# Antibody Mutants Against an ACT Domain-Containing Protein

The starting design is an antibody Fv that sits across two helices and a neighbouring strand of an ACT domain-containing protein from Digenea. All structures and outcomes here are computed predictions, untested by experiment.

Target: MRRVVIQCRKDEDIPILMEIINSFNALLIRPDTPERFDMIHVEISEESETTLTDFRTELEDRIPDIAVKIF

Starting design: VH: QVQLVQSGAEVKKPGASVKVSCKASGYTFTVSSMNWMRQAPGQGLEWMGWIFGTRGRTTYADKFQGRVTFTLDTSISTAYMELSRLRSDDTAVYYCARNAIYNWILVVAYWGQGTLVTVSS VL: DVVMTQSPLSLPVTLGQPASISCRSSQSVVYGLGKTVLHWYLQKPGQSPQLLIYLVSNRASGVPDRFSGSGSGTDFTLKISRVEAEDVGVYYCMQYLRGRGTFGQGTKLEIK

Here is the predicted structure of the unmutated complex.
Amino acid sequence: MRRVVIQCRKDEDIPILMEIINSFNALLIRPDTPERFDMIHVEISEESETTLTDFRTELEDRIPDIAVKIF
Amino acid sequence: QVQLVQSGAEVKKPGASVKVSCKASGYTFTVSSMNWMRQAPGQGLEWMGWIFGTRGRTTYADKFQGRVTFTLDTSISTAYMELSRLRSDDTAVYYCARNAIYNWILVVAYWGQGTLVTVSS
Amino acid sequence: DVVMTQSPLSLPVTLGQPASISCRSSQSVVYGLGKTVLHWYLQKPGQSPQLLIYLVSNRASGVPDRFSGSGSGTDFTLKISRVEAEDVGVYYCMQYLRGRGTFGQGTKLEIK
């Protein structure tokens, strides 16, 4: 499992963010209710070598001003 | 309102392939994901798998792995399901279905009208 | 895969009487944030399935309050407090844990 921290700057992007998180089987750890400047923590299983790259790419393609940090 | 419109009924012989299309429309809808299900006559629903994302990430149910291929054409809001090496027991209504987000979770919520595929010699 | 087992498979009911449908999963269907990814669908005769209950107990838009869902762990129940003629069809439970779905076998509800 890898920890990914996401900062979503616009409330209108939250539904798209949740679709992507769920689509990669990522577990939302915090917060229970994301807010504009809250740090959103997820855990993701690397099902393949490209899983993390694909996750970041989908986030950045769909949400241009998103900030993503992988630990 | 989300609408999913599928291609028309098909009759195929054993060993052939079939490709079913599913065109999405709606005020905020873009096709970046799609589930596929089927239902044999008089039988229950089976989940076949789904496709997600601009890169076309797929998850296939084990039963269909190796015989089914999902694709997306986002430019025309259309998803495709192709099933190969057809057998008579592949006769079914095939459904596409789109997820919605409820309480932060994906839920299969919007269904196409179904496409009857008949496989007979 | 998670196996979903429904009971009964056939449910003849007198109009106005209650109905109860059981669904059991072969393993836990709890996902992130403690959400139980268990849904119910109704397929009326000649129609596509439609979402009835999501996440165990939440009614979809337009679903009458005579429908209720409950359960936890691996045991789930759909109840209809008073069956009406429009409730005829096949009811399916579905789990969608980690983006991999499975349906129960279906429960055919019909008026006797």
């Amino acid at each position: 499992m890898r920890r990914v921290v996401i900062q979503c700057r616009k409330d209108e992007d939250i539904p798209i963010l949740m679709e992507i998180i769920n689509s990669f089987n990522a577990l939302l750890i915090r917060p229970d209710t994301p807010e504009r400047f809250d740090m959103i923590h997820v855990e993701i299983s690397e099902e393949s070598e490209t899983t993390l790259t694909d996750f970041r790419t989908e986030l950045e393609d769909r949400i241009p001003d998103i900030a993503v940090k992988i630990f | 309102q989300v609408q999913l419109v599928q291609s028309g009924a098909e009759v195929k012989k054993p060993g052939a392939s079939v490709k079913v299309s599913c065109k999405a429309s709606g005020y905020t809808f873009t096709v970046s994901s799609m589930n596929w299900m089927r239902q044999a006559p008089g039988q229950g629903l089976e989940w076949m798998g789904w496709i997600f994302g601009t890169r076309g990430r797929t998850t296939y149910a084990d039963k269909f792995q190796g015989r089914v291929t999902f694709t997306l054409d986002t430019s025309i809001s259309t998803a495709y399901m192709e099933l190969s090496r057809l057998r008579s027991d592949d006769t079914a209504v095939y459904y596409c279905a789109r997820n919605a987000i409820y309480n932060w979770i994906l839920v299969v919520a919007y269904w196409g009208q179904g496409t009857l595929v008949t496989v007979s010699s | 895969d998670v196996v979903m087992t429904q009971s009964p498979l056939s449910l003849p009911v007198t109009l106005g009487q209650p109905a109860s449908i059981s669904c059991r999963s072969s393993q836990s269907v709890v996902y992130g944030l403690g959400k139980t990814v268990l849904h119910w669908y109704l397929q009326k005769p000649g129609q596509s399935p439609q979402l009835l209950i999501y996440l165990v107990s939440n009614r979809a838009s337009g679903v009458p309050d005579r429908f209720s869902g409950s359960g936890s762990g691996t045991d789930f129940t759909l109840k209809i407090s008073r069956v009406e003629a429009e409730d005829v069809g096949v009811y399916y439970c579905m789990q969608y844990l980690r983006g991999r779905g499975t349906f129960g076998q279906g429960t055919k509800l019909e008026i006797k």

Numbering runs sequentially along each chain. Antibody residues are marked heavy or light, and unmarked residues are the target's.

Heavy CDR-H2 covers Ser23 and Phe24 and forms salt bridges with Glu47 and Asp61. CDR-H3 lies against the helix bearing Met18, Glu19 and Asn22, while light CDR-L1 meets the strand at Leu27 and Leu28. This is the first working design, and each mutant is made from and compared with the current one.

## 1. What does heavy I101Y/W104M do?

In CDR-H3, heavy Ile101 grazes Pro15, Met18 and Glu19, while heavy Trp104 rests against Ile14, Met18 and Pro34. Predicted binding is about the same, so the working design stays. The tyrosine covers Ile14, Pro15 and Met18, perhaps making up for a methionine that hardly reaches the target.

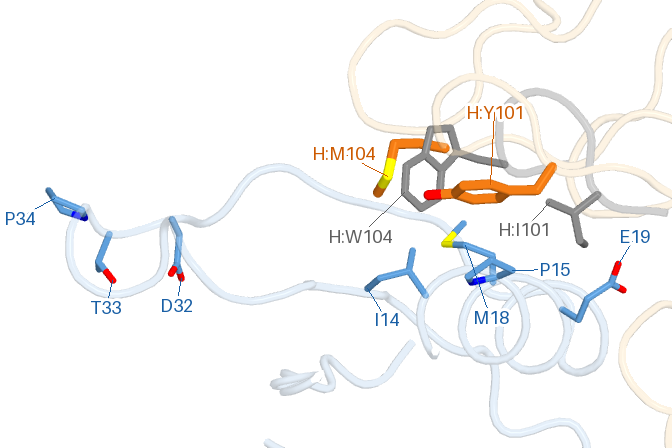
Heavy I101Y/W104M near Ile14, Met18 and Pro34, with old side chains gray, new ones orange and target residues blue. Throughout, dashed lines are the polar contacts of just the one model drawn; the text goes by what most predictions agree on, which may be fewer bonds.

## 2. How does heavy S32R/G53D fare?

Heavy Ser32 in CDR-H1 brushes Glu19, and heavy Gly53 in CDR-H2 brushes Glu58. The mutant is predicted to bind about equally well and is not kept. Each new residue approaches a like charge, the arginine at Arg62 and the aspartate at Glu58. Added packing, including heavy Trp50 against Glu19, may offset the repulsion.

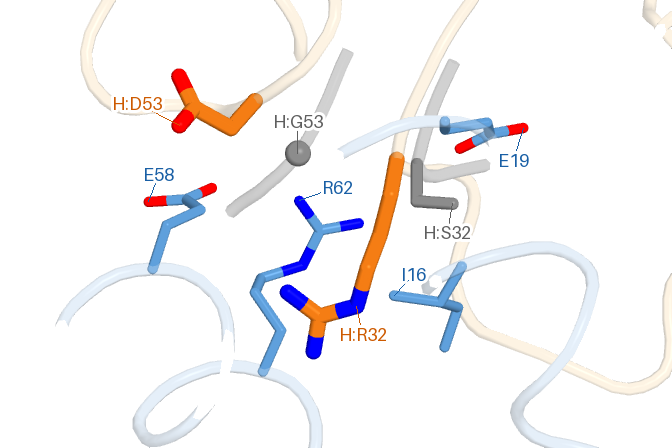
Heavy S32R/G53D near Glu19, Glu58 and Arg62, with the old binder laid onto the new pose.

## 3. What comes of heavy R55K with light Y31F?

Heavy Arg55 forms the salt bridge with Asp61. Light Tyr31 hydrogen-bonds to the Ala26 backbone and leans on Leu27. Predicted binding hardly changes, and the working design stands. The lysine pairs with Asp54 instead, while the phenylalanine, lacking a hydroxyl, keeps only faint contacts. The lost hydrogen bond may matter little here.

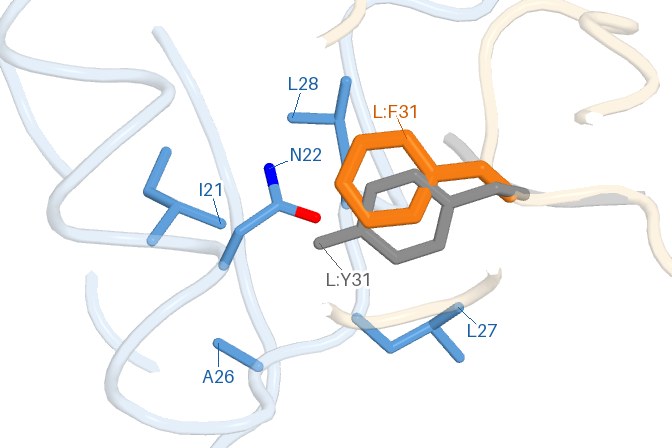
Light Y31F beside Ala26, Leu27 and Leu28, with the old binder overlaid on the new pose.

## 4. What happens with heavy R57K/I101P?

Heavy Arg57 in CDR-H2 lies against Phe24 and pairs with Glu47, while heavy Ile101 skims the Met18 helix. This mutant is a poorer predicted binder and is set aside. It has no reliable modelled placement. Proline could distort CDR-H3, or lysine could serve Phe24 and Glu47 less well.

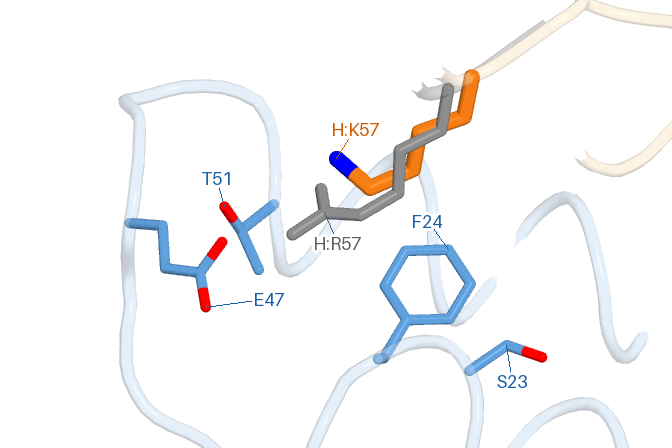
Heavy R57K near Phe24 and Glu47, overlaid on the earlier pose.

## 5. What about heavy F52L with light G32N?

Heavy Phe52 in CDR-H2 contacts Glu19, Ile20, Ser23 and Glu58, whereas light Gly32 in CDR-L1 makes no lasting contact. The mutant is predicted to bind better and becomes the working design.

The asparagine hydrogen-bonds to the backbones of Ala26 and Leu28 and nestles against Leu27 and Leu28. The leucine touches Ser23 and Phe24. An amide can both donate and accept hydrogen bonds, which suits exposed strand backbone and may explain the gain, though neither mutation is tested alone.

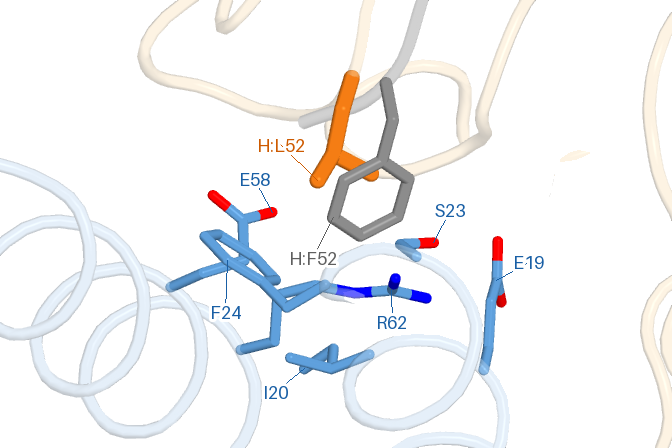
Heavy F52L among Ile20, Ser23, Phe24 and Glu58.

## 6. Where does heavy S33R/L52F lead?

Heavy Ser33 in CDR-H1 now only grazes Glu19 and Ser23, and heavy Leu52 sits on Ser23 and Phe24. The result is a better predicted binder, and both mutations are carried forward.

The arginine hydrogen-bonds to the backbones of Asn22 and Ser23, and the restored phenylalanine spans Ile20, Ser23, Phe24 and Glu58. Arginine plausibly suits the free carbonyls at a helix end, while the ring covers more surface than leucine. Either could account for the improvement.

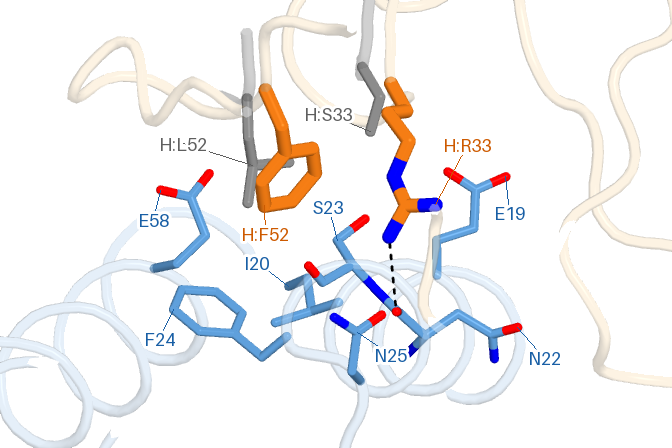
Heavy S33R/L52F with Ile20, Asn22, Ser23, Phe24 and Glu58.

## 7. What does heavy S32Y do?

Heavy Ser32 has only a glancing contact with Glu19. With tyrosine there, the antibody is predicted to bind far worse, and the mutation is dropped. No dependable bound arrangement emerges. Since arginine is tolerated in mutant 2, the trouble may be the rigid ring more than size alone.

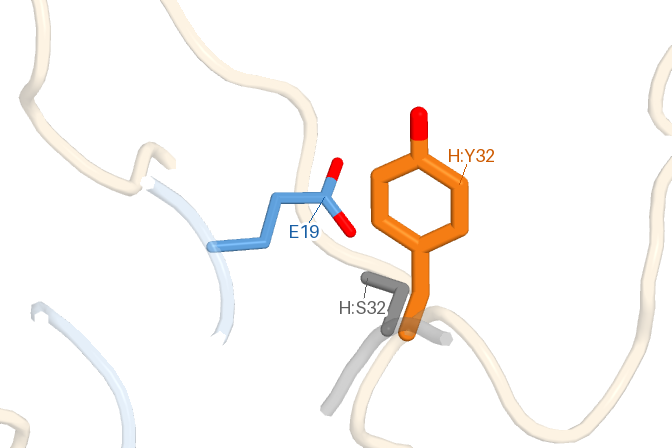
Heavy S32Y beside Glu19, overlaid on the earlier pose.

## 8. How does heavy L106H with light N32F compare?

Heavy Leu106 in CDR-H3 touches Glu19 and Asn22, with a backbone hydrogen bond to the latter. Light Asn32 holds the backbones of Ala26 and Leu28. A far poorer predicted binder results and is not kept. Its placement is uncertain, but phenylalanine cannot make the amide's hydrogen bonds, and histidine may fit the helix less well.

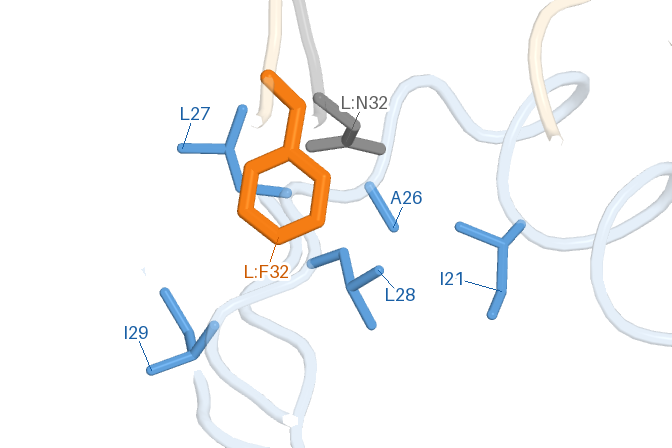
Light N32F near Ala26, Leu27 and Leu28, overlaid on the earlier pose.

## 9. What follows from heavy T54W with light N32T?

Heavy Thr54 in CDR-H2 makes a backbone hydrogen bond to Glu58, and light Asn32 bonds to Ala26 and Leu28. The mutant is predicted to bind far worse, leaving the working design unchanged. It cannot be placed with confidence. Threonine may be too short to replace asparagine, or tryptophan may crowd the Glu58 helix.

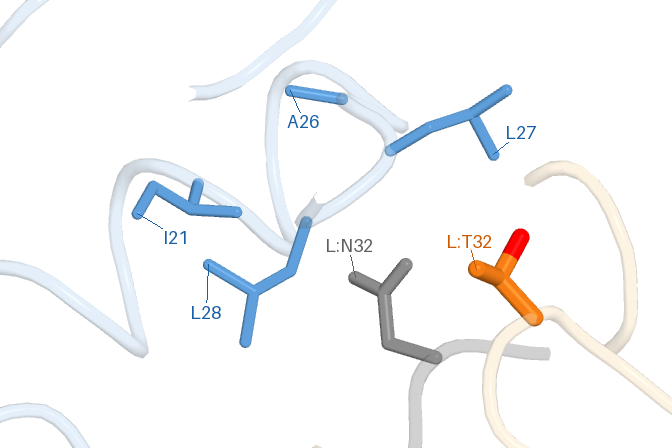
Light N32T near Ile21, Ala26 and Leu28, overlaid on the earlier pose.

## 10. What about heavy T30I with light N32Y?

Heavy Thr30 in CDR-H1 makes a backbone hydrogen bond to Arg62, while light Asn32 bridges Ala26 and Leu28. This is a far poorer predicted binder and is discarded. The isoleucine only brushes Arg62. The tyrosine contacts Met18 and Leu28 and hydrogen-bonds to Asn22, which apparently does not repay the bonds lost at the two sites.

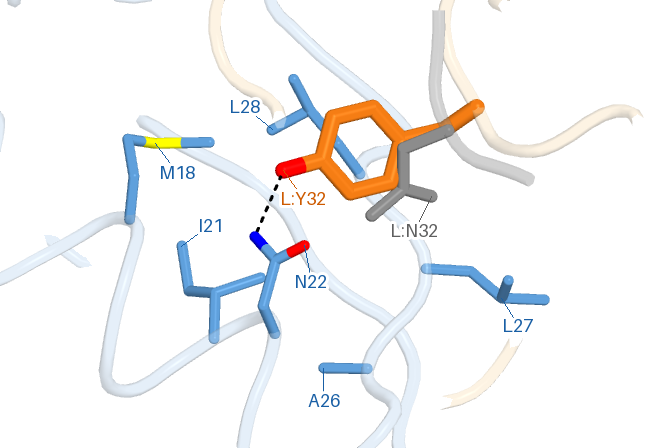
Light N32Y among Met18, Asn22, Ala26 and Leu28.

## 11. What happens with heavy I101L?

Heavy Ile101 by now rests against Met18 and Glu19. The mutant is predicted to bind better and takes over as the working design. Leucine keeps both contacts and adds Pro15, while heavy Trp104 gains contact with Pro34. Moving the side chain's branch away from the backbone probably lets it fit the helix more closely.

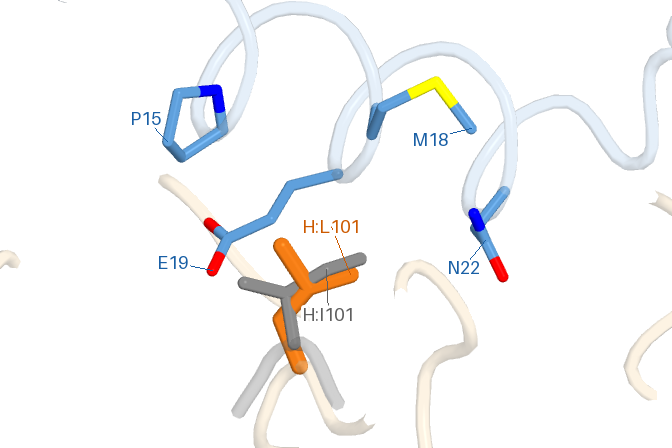
Heavy I101L beside Pro15, Met18 and Glu19.

## 12. How does heavy G53N/W104V fare?

Heavy Gly53 skims Glu58. Heavy Trp104 covers Ile14, Pro15, Met18 and Pro34 and makes a backbone hydrogen bond to Asn22. The pair gives a far poorer predicted binder and is dropped. The modelled complex is unreliable, but valine is probably too small for this hydrophobic patch. The asparagine may also contribute, although aspartate is tolerated there in mutant 2.

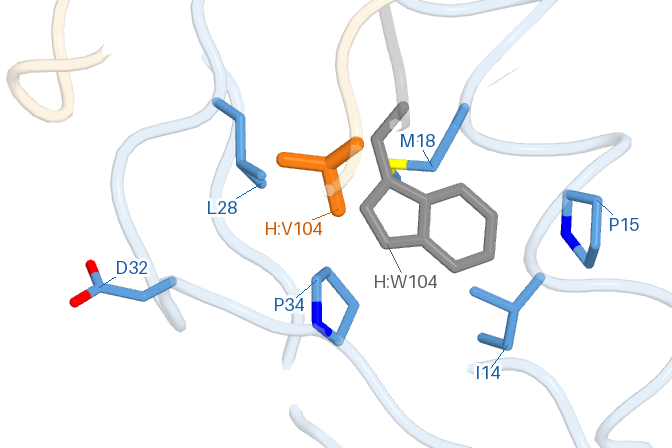
Heavy W104V with Ile14, Pro15, Met18 and Pro34.

## 13. What comes of light N32F/L33N?

Light Asn32 bonds to Ala26 and Leu28, and light Leu33 lies against Leu28, Asp32 and Thr33. Predicted to bind far worse, this mutant is set aside. The phenylalanine contacts only Leu27, and the new asparagine finds no steady partner. CDR-L1 seems to lose both its polar and its hydrophobic hold at these positions.

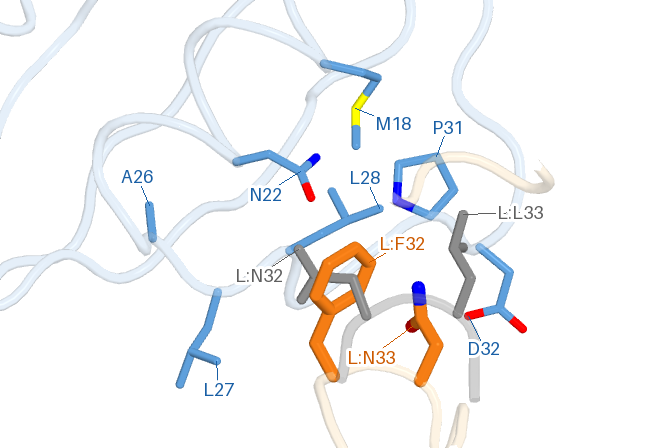
Light N32F/L33N near Leu27, Leu28 and Asp32.

## 14. What does heavy S32Y do with heavy Leu101 in place?

Heavy Ser32 still just grazes Glu19. The mutant is a poorer predicted binder, so the serine stays. Tyrosine reaches Pro15 and Glu19, but the antibody shifts: heavy Arg33 loses its bond to Asn22, and heavy Phe52 leaves Phe24 and Glu58. Accommodating the ring appears to cost more than the new contacts return.

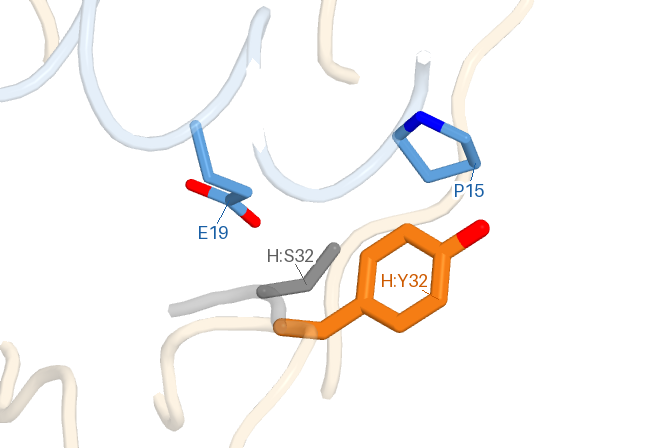
Heavy S32Y near Pro15 and Glu19, with the old binder laid onto the new pose.

## 15. How does heavy L101K/W104M compare?

Heavy Leu101 touches Pro15, Met18 and Glu19, beside heavy Trp104 on Ile14, Pro15, Met18 and Pro34. The mutant is predicted to bind far worse and is not kept. No trustworthy placement is found. Lysine may bring charge onto a largely hydrophobic patch, and the methionine lacks the tyrosine that may compensate for it in mutant 1.

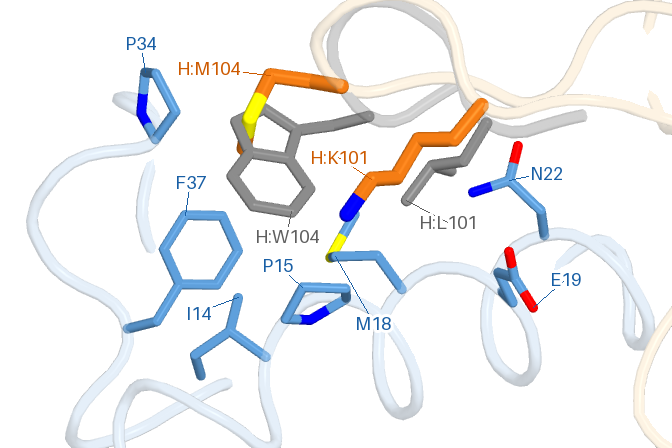
Heavy L101K/W104M near Pro15, Met18 and Pro34, overlaid on the earlier pose.

## Which design comes out best?

The last working design, mutant 11, carries heavy S33R/I101L and light G32N. It is a far better predicted binder than the start, with a confidently modelled interface.

Final design: VH: QVQLVQSGAEVKKPGASVKVSCKASGYTFTVSRMNWMRQAPGQGLEWMGWIFGTRGRTTYADKFQGRVTFTLDTSISTAYMELSRLRSDDTAVYYCARNALYNWILVVAYWGQGTLVTVSS VL: DVVMTQSPLSLPVTLGQPASISCRSSQSVVYNLGKTVLHWYLQKPGQSPQLLIYLVSNRASGVPDRFSGSGSGTDFTLKISRVEAEDVGVYYCMQYLRGRGTFGQGTKLEIK

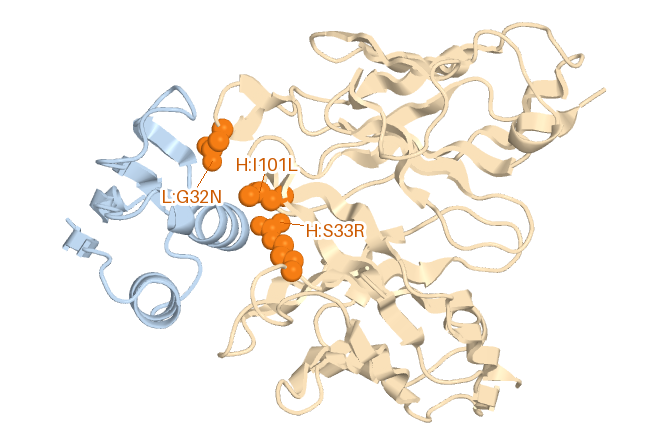
The final complex, with the target pale blue, the binder pale orange and side chains that differ from the start as orange spheres.

## What does this target want from a binder?

The predictions favor hydrophobic cover around Pro15 and Met18, supplied by heavy Leu101 and the broad ring of heavy Trp104, with heavy Leu106 alongside at Glu19 and Asn22. At the strand, they favor the amide of light Asn32 for backbone hydrogen bonds, flanked by light Tyr31 and the nonpolar light Leu33. Near the helix end, they favor heavy Arg33 reaching the Asn22 backbone and the aromatic heavy Phe52 over Ile20 and Phe24. Positive side chains at heavy 55 and 57 meet the target's acidic residues.

The clearest thing to avoid is tyrosine at heavy 32. On the less direct evidence of paired mutations, the predictions also disfavor an aromatic residue or threonine at light 32, proline or lysine at heavy 101, and shrinking heavy Trp104 without a neighbour to cover its patch.